Editing a nanobody against Shewanella MlaB

The starting design is a 126-residue nanobody modelled against a largely helical face of Shewanella MlaB, the anti-anti-sigma factor of an ABC-type phospholipid uptake system.

Target sequence: MVEFVQQGNICHLKGRLSQDQVIALWPQRQSLLSQDTQILSLSELEYSDSAGVAFLLALVRQHATPLQLCSASAQLKKLIDLYDLQSFFSEEAN

Starting design: QVQLVESGGGLVQPGGSLRLSCAASGFTSPGRFLLLLGWFRQAPGQGLEAVAAIIMLDGGAYYADSVKGRFTISRDNSKNTLYLQMNSLRAEDTAVYYCAAGLVSLYGYGSGEDYWGQGTLVTVSS

A model of the two together, with the target as the first chain:
Amino acid sequence: MVEFVQQGNICHLKGRLSQDQVIALWPQRQSLLSQDTQILSLSELEYSDSAGVAFLLALVRQHATPLQLCSASAQLKKLIDLYDLQSFFSEEAN
Amino acid sequence: QVQLVESGGGLVQPGGSLRLSCAASGFTSPGRFLLLLGWFRQAPGQGLEAVAAIIMLDGGAYYADSVKGRFTISRDNSKNTLYLQMNSLRAEDTAVYYCAAGLVSLYGYGSGEDYWGQGTLVTVSS
Repeated sequence: MVEFVQQGNICHLKGRLSQDQVIALWPQRQSLLSQDTQILSLSELEYSDSAGVAFLLALVRQHATPLQLCSASAQLKKLIDLYDLQSFFSEEAN
Repeated sequence: QVQLVESGGGLVQPGGSLRLSCAASGFTSPGRFLLLLGWFRQAPGQGLEAVAAIIMLDGGAYYADSVKGRFTISRDNSKNTLYLQMNSLRAEDTAVYYCAAGLVSLYGYGSGEDYWGQGTLVTVSS
């Protein structure tokens, strides 16, 4: 089970973002983040798989302004690298 | 442009089978990537429920617990068609079934690329 915890301009993802959660949350993903969100903190995201990566990508690309991923695990970074998705996640504000 | 057209719904007795089809087109563009193809349903007075989906990154098929072992999702890339084979149907499977596609674009923000069909009604009479 994954939990979205909004604290100011940071949204913390907690728990597990796997295939079951991705499918269940897909229809409502437009409402999971406030428009003011600037950072997705992944420090408490205990598990993610390729479906979770796809979901994070959808959240980042649908958001009206650039989102910064923070504290991604080594496992998650490896998945992003494996699928060559770095360019989809990073658009620098500079 | 992306189009999703469902077909195959109808009235069926409990224990029966139906095969839903979703004709999908318009996914081939530079910088657009298909992430998810799936089936969702909505029973009267209820919210949308995920039924089954294919996650394109790994190609895996995923199912809601309520349909595991009874439903099979598949895709024919040559015809660009998504299928849902529904066996051992129950009254609680009665719903409008929607085909859905989720895409992302490399070049832009704030554009959710959600595409939904108009839905096809499945009625399982008890």

Numbering runs sequentially along each chain, not by an antibody scheme. The binder's CDR1 leucines, Leu35 and Leu36, rest on target Trp26, as does framework Phe40. In CDR2, binder Leu57 lies among target Val53, Ala54, Tyr83 and Leu85, while the CDR3 backbone hydrogen-bonds to target Arg61. Every structure and effect on binding described here is computed, not measured. Each trial edits the best design so far, called the reference.

We begin with Y109E in CDR3, where binder Tyr109 leans on Pro66 in a target loop. Could this edit boost binding?

Prediction: No, it likely reduces binding. The variant cannot be placed reliably, but a charged glutamate is plausibly a poor substitute for an aromatic ring against proline.

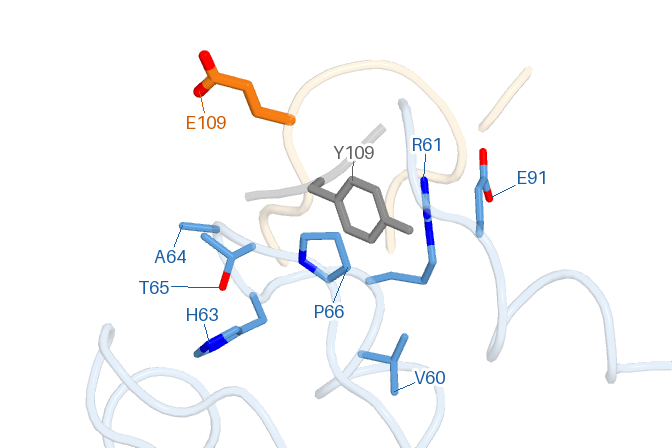
Y109E, with the old side chain gray, the new one orange, and target residues including Thr65 and Pro66 blue. Here and below, any dashes link polar atoms that lie close in one sampled model; the discussion ignores those that don't recur across predictions.

Binder Leu106 touches target Phe88 and makes a backbone hydrogen bond to Arg61, while binder Gly110 pairs backbone to backbone with target Arg61 and His63. Should L106Y+G110L be considered a downgrade from the reference?

Prediction: Yes, a large one. No dependable pose emerges. Either larger side chain might crowd the close approach of CDR3.

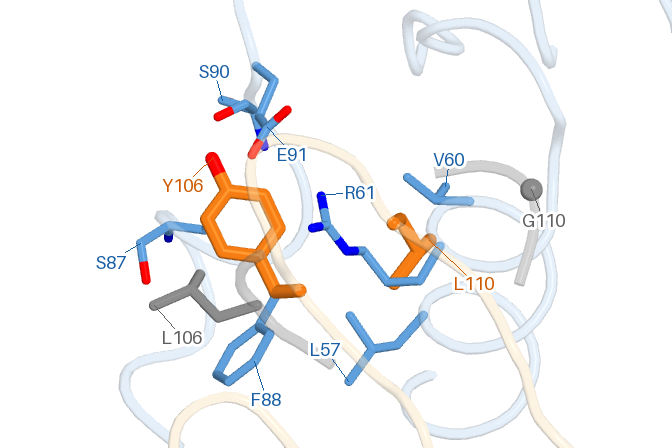
L106Y+G110L laid onto the earlier pose, near target Arg61 and Phe88.

In G102D+L106E, binder Gly102, which grazes target Trp26, turns acidic, as does the leucine on target Phe88. Is binding worse or better?

Prediction: Worse. The new contacts are uncertain. Burying a charge beside an aromatic ring can be costly, but this pair alone cannot show which edit is responsible.

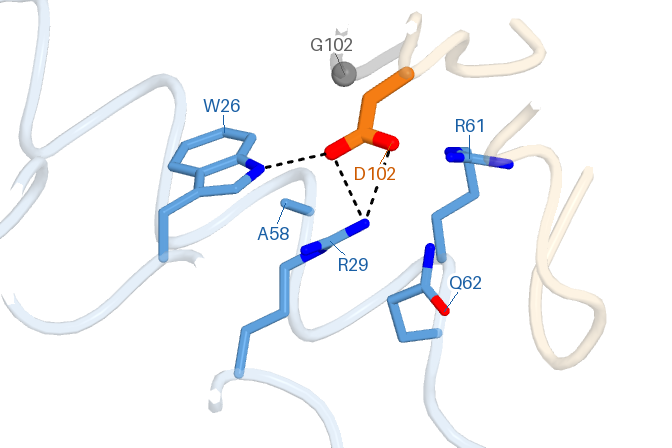
G102D near target Trp26 and Arg29.

Binder Asp114, late in CDR3, forms a salt bridge with target Arg29. Could D114S strengthen binding?

Prediction: No, it likely weakens it. Although the pose is unresolved, neutral serine cannot form that salt bridge, which suggests the charge pair matters.

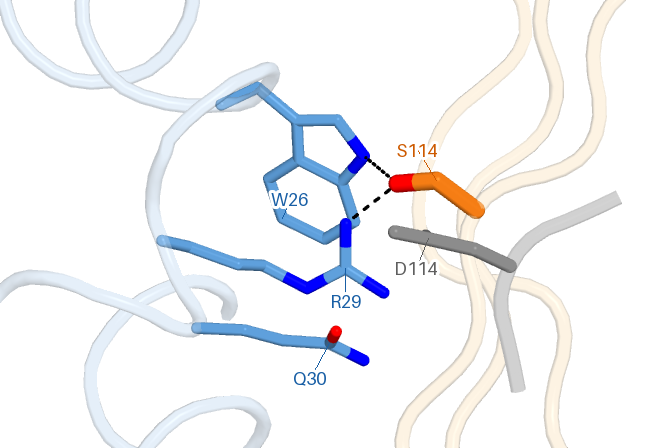
D114S beside target Trp26, Arg29 and Gln30.

In CDR2, binder Ile55 sits on target Ala51, and binder Asp58 hydrogen-bonds to target Ser50. Is I55M+D58R a downgrade?

Prediction: Yes, a downgrade. The model settles on no clear arrangement. Flexible methionine may fit less snugly, or long, positive arginine may not suit the space beside the serine.

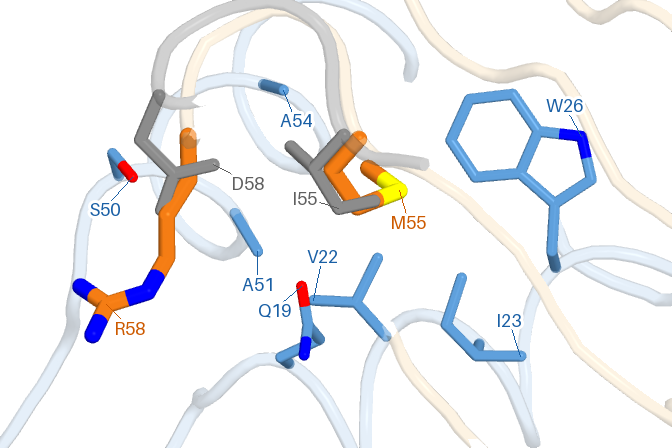
I55M+D58R near target Ser50, Ala51 and Ala54.

Y62F+G110Y+S111T alters binder Tyr62, which lies against target Gln19 and Ile23, along with the backbone-paired Gly110 and its neighbour Ser111, which brushes target Arg61 and Gln62. Is binding worse or better?

Prediction: Much worse. Without a trustworthy pose, bulk at binder position 110 is only a suspect, though one shared with the earlier large loss.

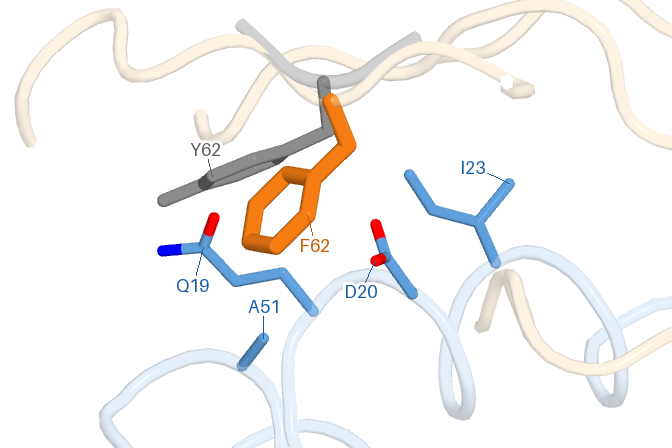
Y62F laid onto the earlier pose, near target Gln19 and Ile23.

Binder Ser105 makes a backbone hydrogen bond to target Arg61, and binder Gly102 just reaches target Trp26. Could G102D+S105D boost binding?

Prediction: No, it likely reduces binding sharply. The contacts cannot be read with confidence. G102D has now appeared in two losses, hinting that a carboxylate is unwelcome beside the tryptophan, though S105D may contribute.

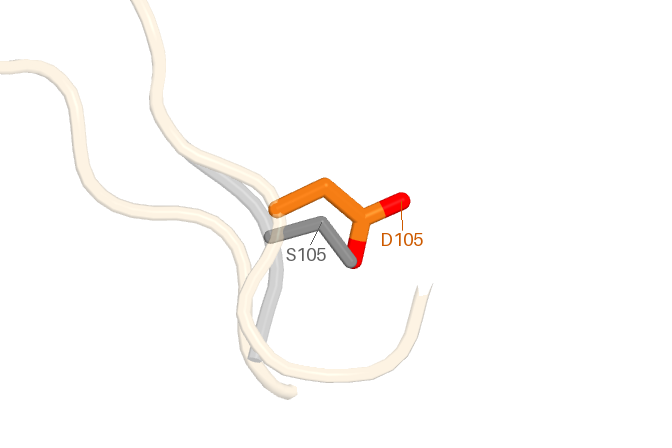
S105D laid onto the earlier pose, with no target residue close enough to draw.

G110S changes only the glycine that pairs with the backbone of target Arg61 and His63. Should we count it a downgrade?

Prediction: Yes, a step down. Even this small side chain leaves the docking uncertain. Glycine permits tight approaches and backbone angles that other residues resist, and the loop may need that freedom.

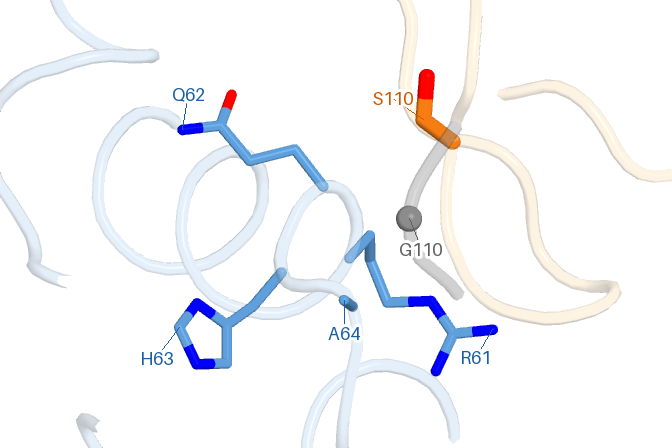
G110S laid onto the earlier pose, beside target Arg61, Gln62 and His63.

Binder Tyr107 in CDR3 has only glancing contact with target Arg61. Is binding worse or better with Y107V?

Prediction: Neither; about unchanged, so the edit is not kept. Valine skims the same arginine, suggesting the ring contributes little. Elsewhere, binder Tyr62 shifts from target Ile23 to Ala51, and binder Val104 loses contact with target Leu57 and Arg61.

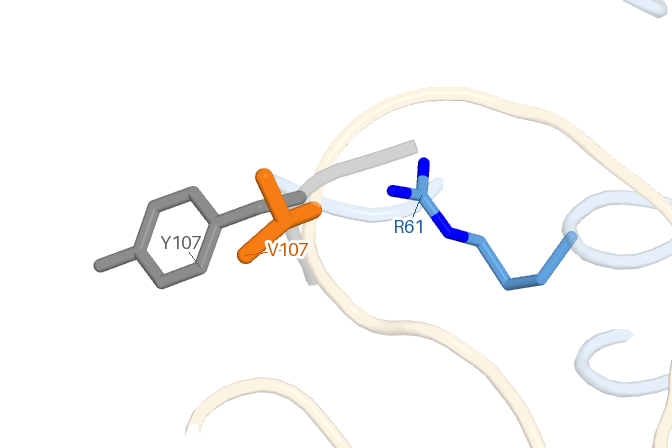
Y107V beside target Arg61.

G110D puts an acid in place of the glycine bonded to target Arg61 and His63. Could it improve binding?

Prediction: No, binding likely falls. No reliable pose supports a charge pair with the arginine. With serine and aspartate each losing alone, a need for glycine is the simplest reading.

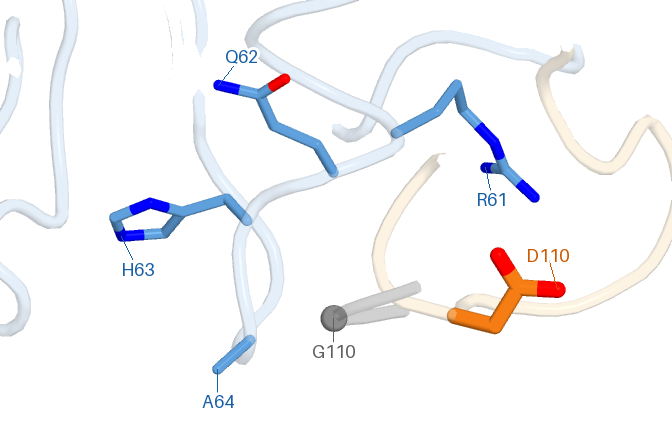
G110D near target Arg61, His63 and Ala64.

Y62E+S105Q replaces the CDR2 tyrosine on target Gln19 and Ile23 and the CDR3 serine bonded to target Arg61. Is this a downgrade?

Prediction: Yes, a severe one. The geometry is in doubt, but glutamate might be repelled by nearby target Asp20, and glutamine might disturb CDR3.

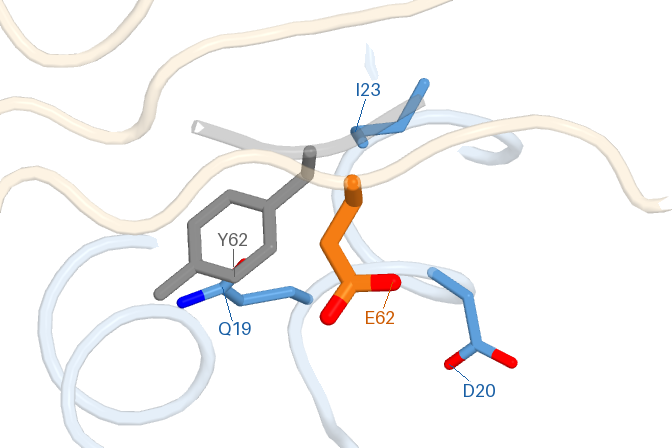
Y62E near target Gln19, Asp20 and Ile23.

Binder Leu35 nestles among target Trp26, Ala54, Leu57 and Ala58, while binder Asp114 pairs with target Arg29. Is binding worse or better with L35F+D114Y?

Prediction: Far worse. The variant finds no convincing placement. Tyrosine cannot keep the salt bridge, and phenylalanine may also overfill the leucine's space between the helices.

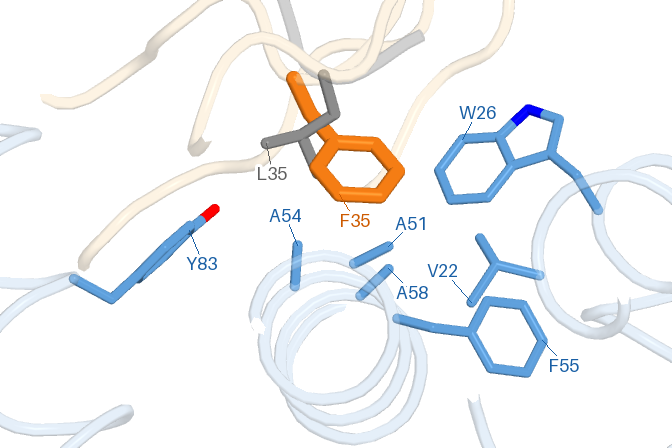
L35F among target Trp26, Ala54 and Ala58.

L106E now comes alone, replacing the leucine that touches target Phe88 and bonds to Arg61. Could it boost binding?

Prediction: Yes, it likely does, and this becomes the reference. Glu106 keeps both contacts, although binder Leu35, Tyr62 and Val104 lose touch with target Ala54, Ile23 and Ala58, respectively. The contacts do not explain the gain, though a negative charge near the arginine may help. The result also points to G102D as the liability in G102D+L106E.

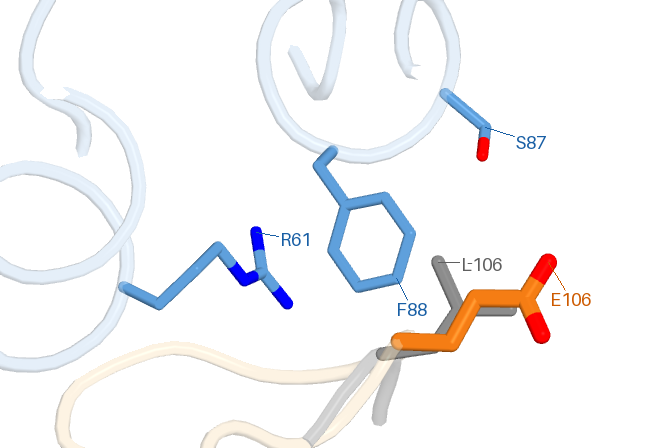
L106E beside target Arg61, Ser87 and Phe88.

In this reference, binder Tyr62 meets target Gln19 and Ala51, binder Tyr107 grazes target Arg61 and Glu91, and binder Tyr109 covers target Thr65, Pro66 and Glu91. Is Y62T+Y107R+Y109F a downgrade?

Prediction: Yes, a steep one. With no secure pose, the cause is unclear. Changing three tyrosines together may loosen several edges of the interface at once.

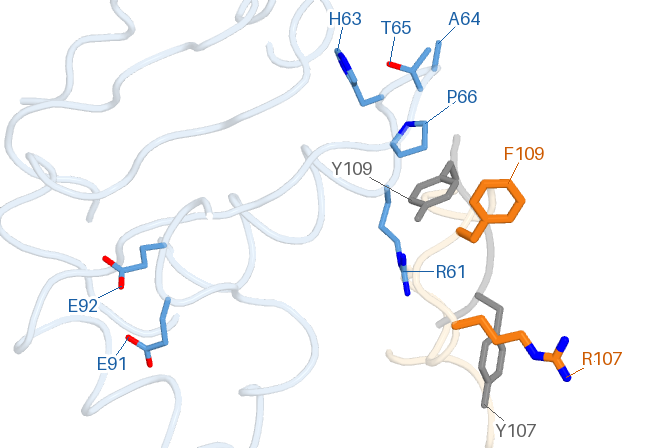
Y107R and Y109F near target Arg61, Pro66 and Glu91.

Y62T+G102S+Y107R repeats two of those edits and also changes binder Gly102, which lightly touches target Trp26 and Arg29. Is binding worse or better?

Prediction: Better, and all three edits join L106E in the reference. Binder Thr62 hydrogen-bonds to the backbone of target Gln19 and contacts Ile23. Binder Ser102 rests against target Trp26 and hydrogen-bonds to it, and binder Arg107 makes a backbone hydrogen bond to target Arg61. Binder Leu35 gains packing on target Trp26 and Ala54, while target Pro27 trades binder Leu48 and Trp116 for Ala50.

A small, neutral hydroxyl plausibly suits position 102 where aspartate does not. Still, this variant differs from the previous one at both 102 and 109, so no single edit earns the credit.

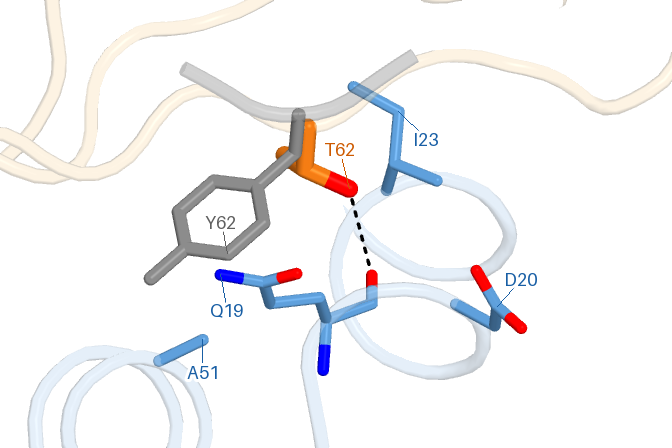
Y62T beside target Gln19, Asp20 and Ile23.

Binder Pro30 in CDR1 has no lasting contact with the target. Could P30G strengthen binding?

Prediction: No, it likely weakens it. Glycine makes no steady contact either, while binder Leu57 gains target Ser50 and binder Val104 loses target Phe88. Proline's rigidity may help hold the loops in shape from outside the interface.

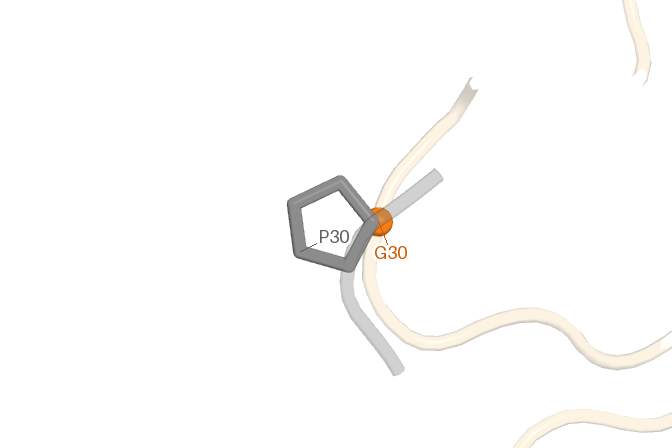
P30G, with no target residue near enough to show.

Binder Leu36 presses on target Trp26, and binder Ile55 on target Ala51. Should L36F+I55E be considered a downgrade?

Prediction: Yes, a major one. The new arrangement is unreliable, but extra bulk beside the tryptophan or a charge against the alanine could each spoil nonpolar packing.

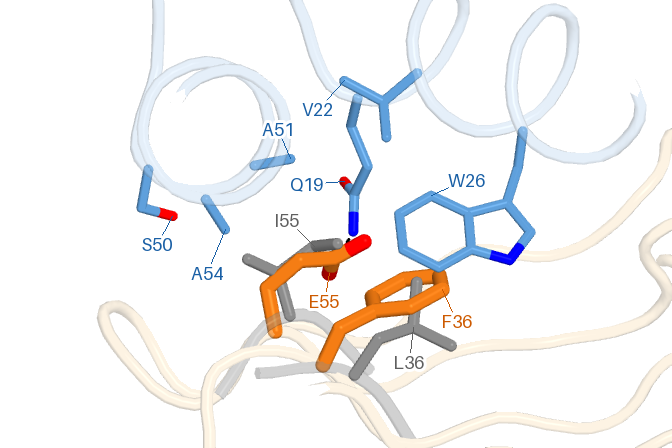
L36F+I55E near target Trp26, Ser50 and Ala51.

Binder Phe33 in CDR1 contacts target Phe88, and binder Tyr109 lies along target Ala64, Thr65 and Pro66. Is binding worse or better with F33L+Y109F?

Prediction: Better, and both edits are kept. Binder Leu33 still meets target Phe88, and binder Phe109 holds the loop contacts and adds target Glu92, though binder Arg107 loses its backbone bond to target Arg61. Keeping a ring probably preserves packing that Y109E could not. Yet Y109F also appears in a large loss, so its effect may depend on context, or the gain may come from F33L.

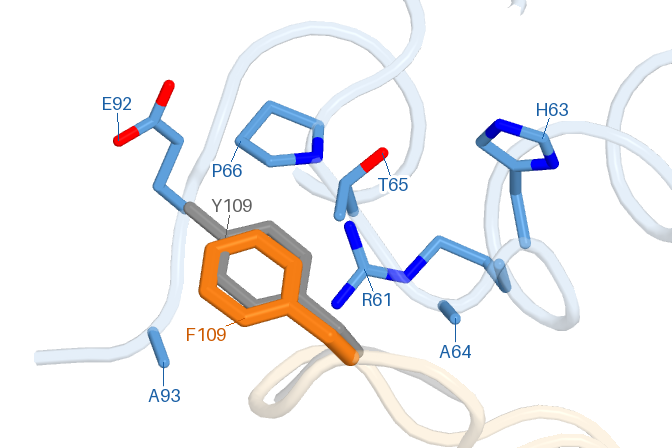
Y109F along target Ala64, Thr65, Pro66 and Glu92.

The best design overall is therefore F33L+Y62T+G102S+L106E+Y107R+Y109F. It is predicted to bind far better than the start, and its interface is modelled with confidence.

Final sequence: QVQLVESGGGLVQPGGSLRLSCAASGFTSPGRLLLLLGWFRQAPGQGLEAVAAIIMLDGGATYADSVKGRFTISRDNSKNTLYLQMNSLRAEDTAVYYCAASLVSERGFGSGEDYWGQGTLVTVSS

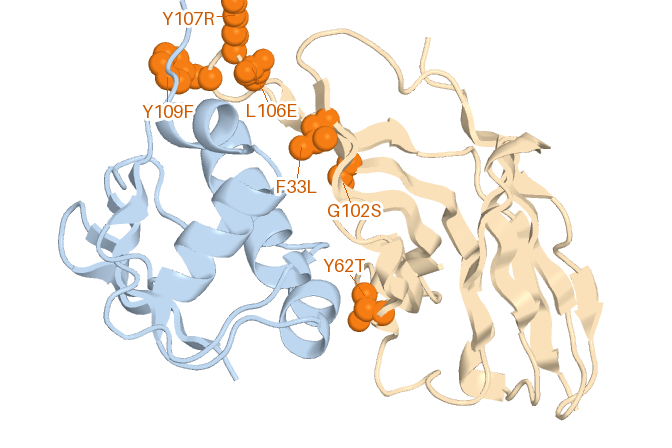
The final complex, with the target pale blue, the binder pale orange, and side chains that differ from the start as orange spheres.

What, then, does MlaB want from a binder? The predictions favor a nonpolar core on its helices: binder Leu35, Leu36 and Phe40 around target Trp26, binder Ile55 on target Ala51, and binder Leu57 against target Val53, Ala54, Tyr83 and Leu85. Binder Leu33 and Val104 cover target Phe88, and a ring at binder position 109 lies on target Pro66.

Around that core, they favor well-placed polar groups. The CDR3 backbone bonds to target Arg61 and His63, with glycine preferred at binder position 110. Binder Asp114 pairs with target Arg29, and binder Glu106 ends up hydrogen-bonded to target Ser87. Small hydroxyl residues at binder positions 62 and 102, favored as part of a combined edit, reach target Gln19 and Trp26.

The predictions argue against replacing binder Gly110, removing the charge of Asp114, swapping Pro30 for glycine or putting glutamate at 109. Less directly, through combined edits, they discourage acids at binder positions 55, 62, 102 and 105, and aromatic bulk at 35 and 36.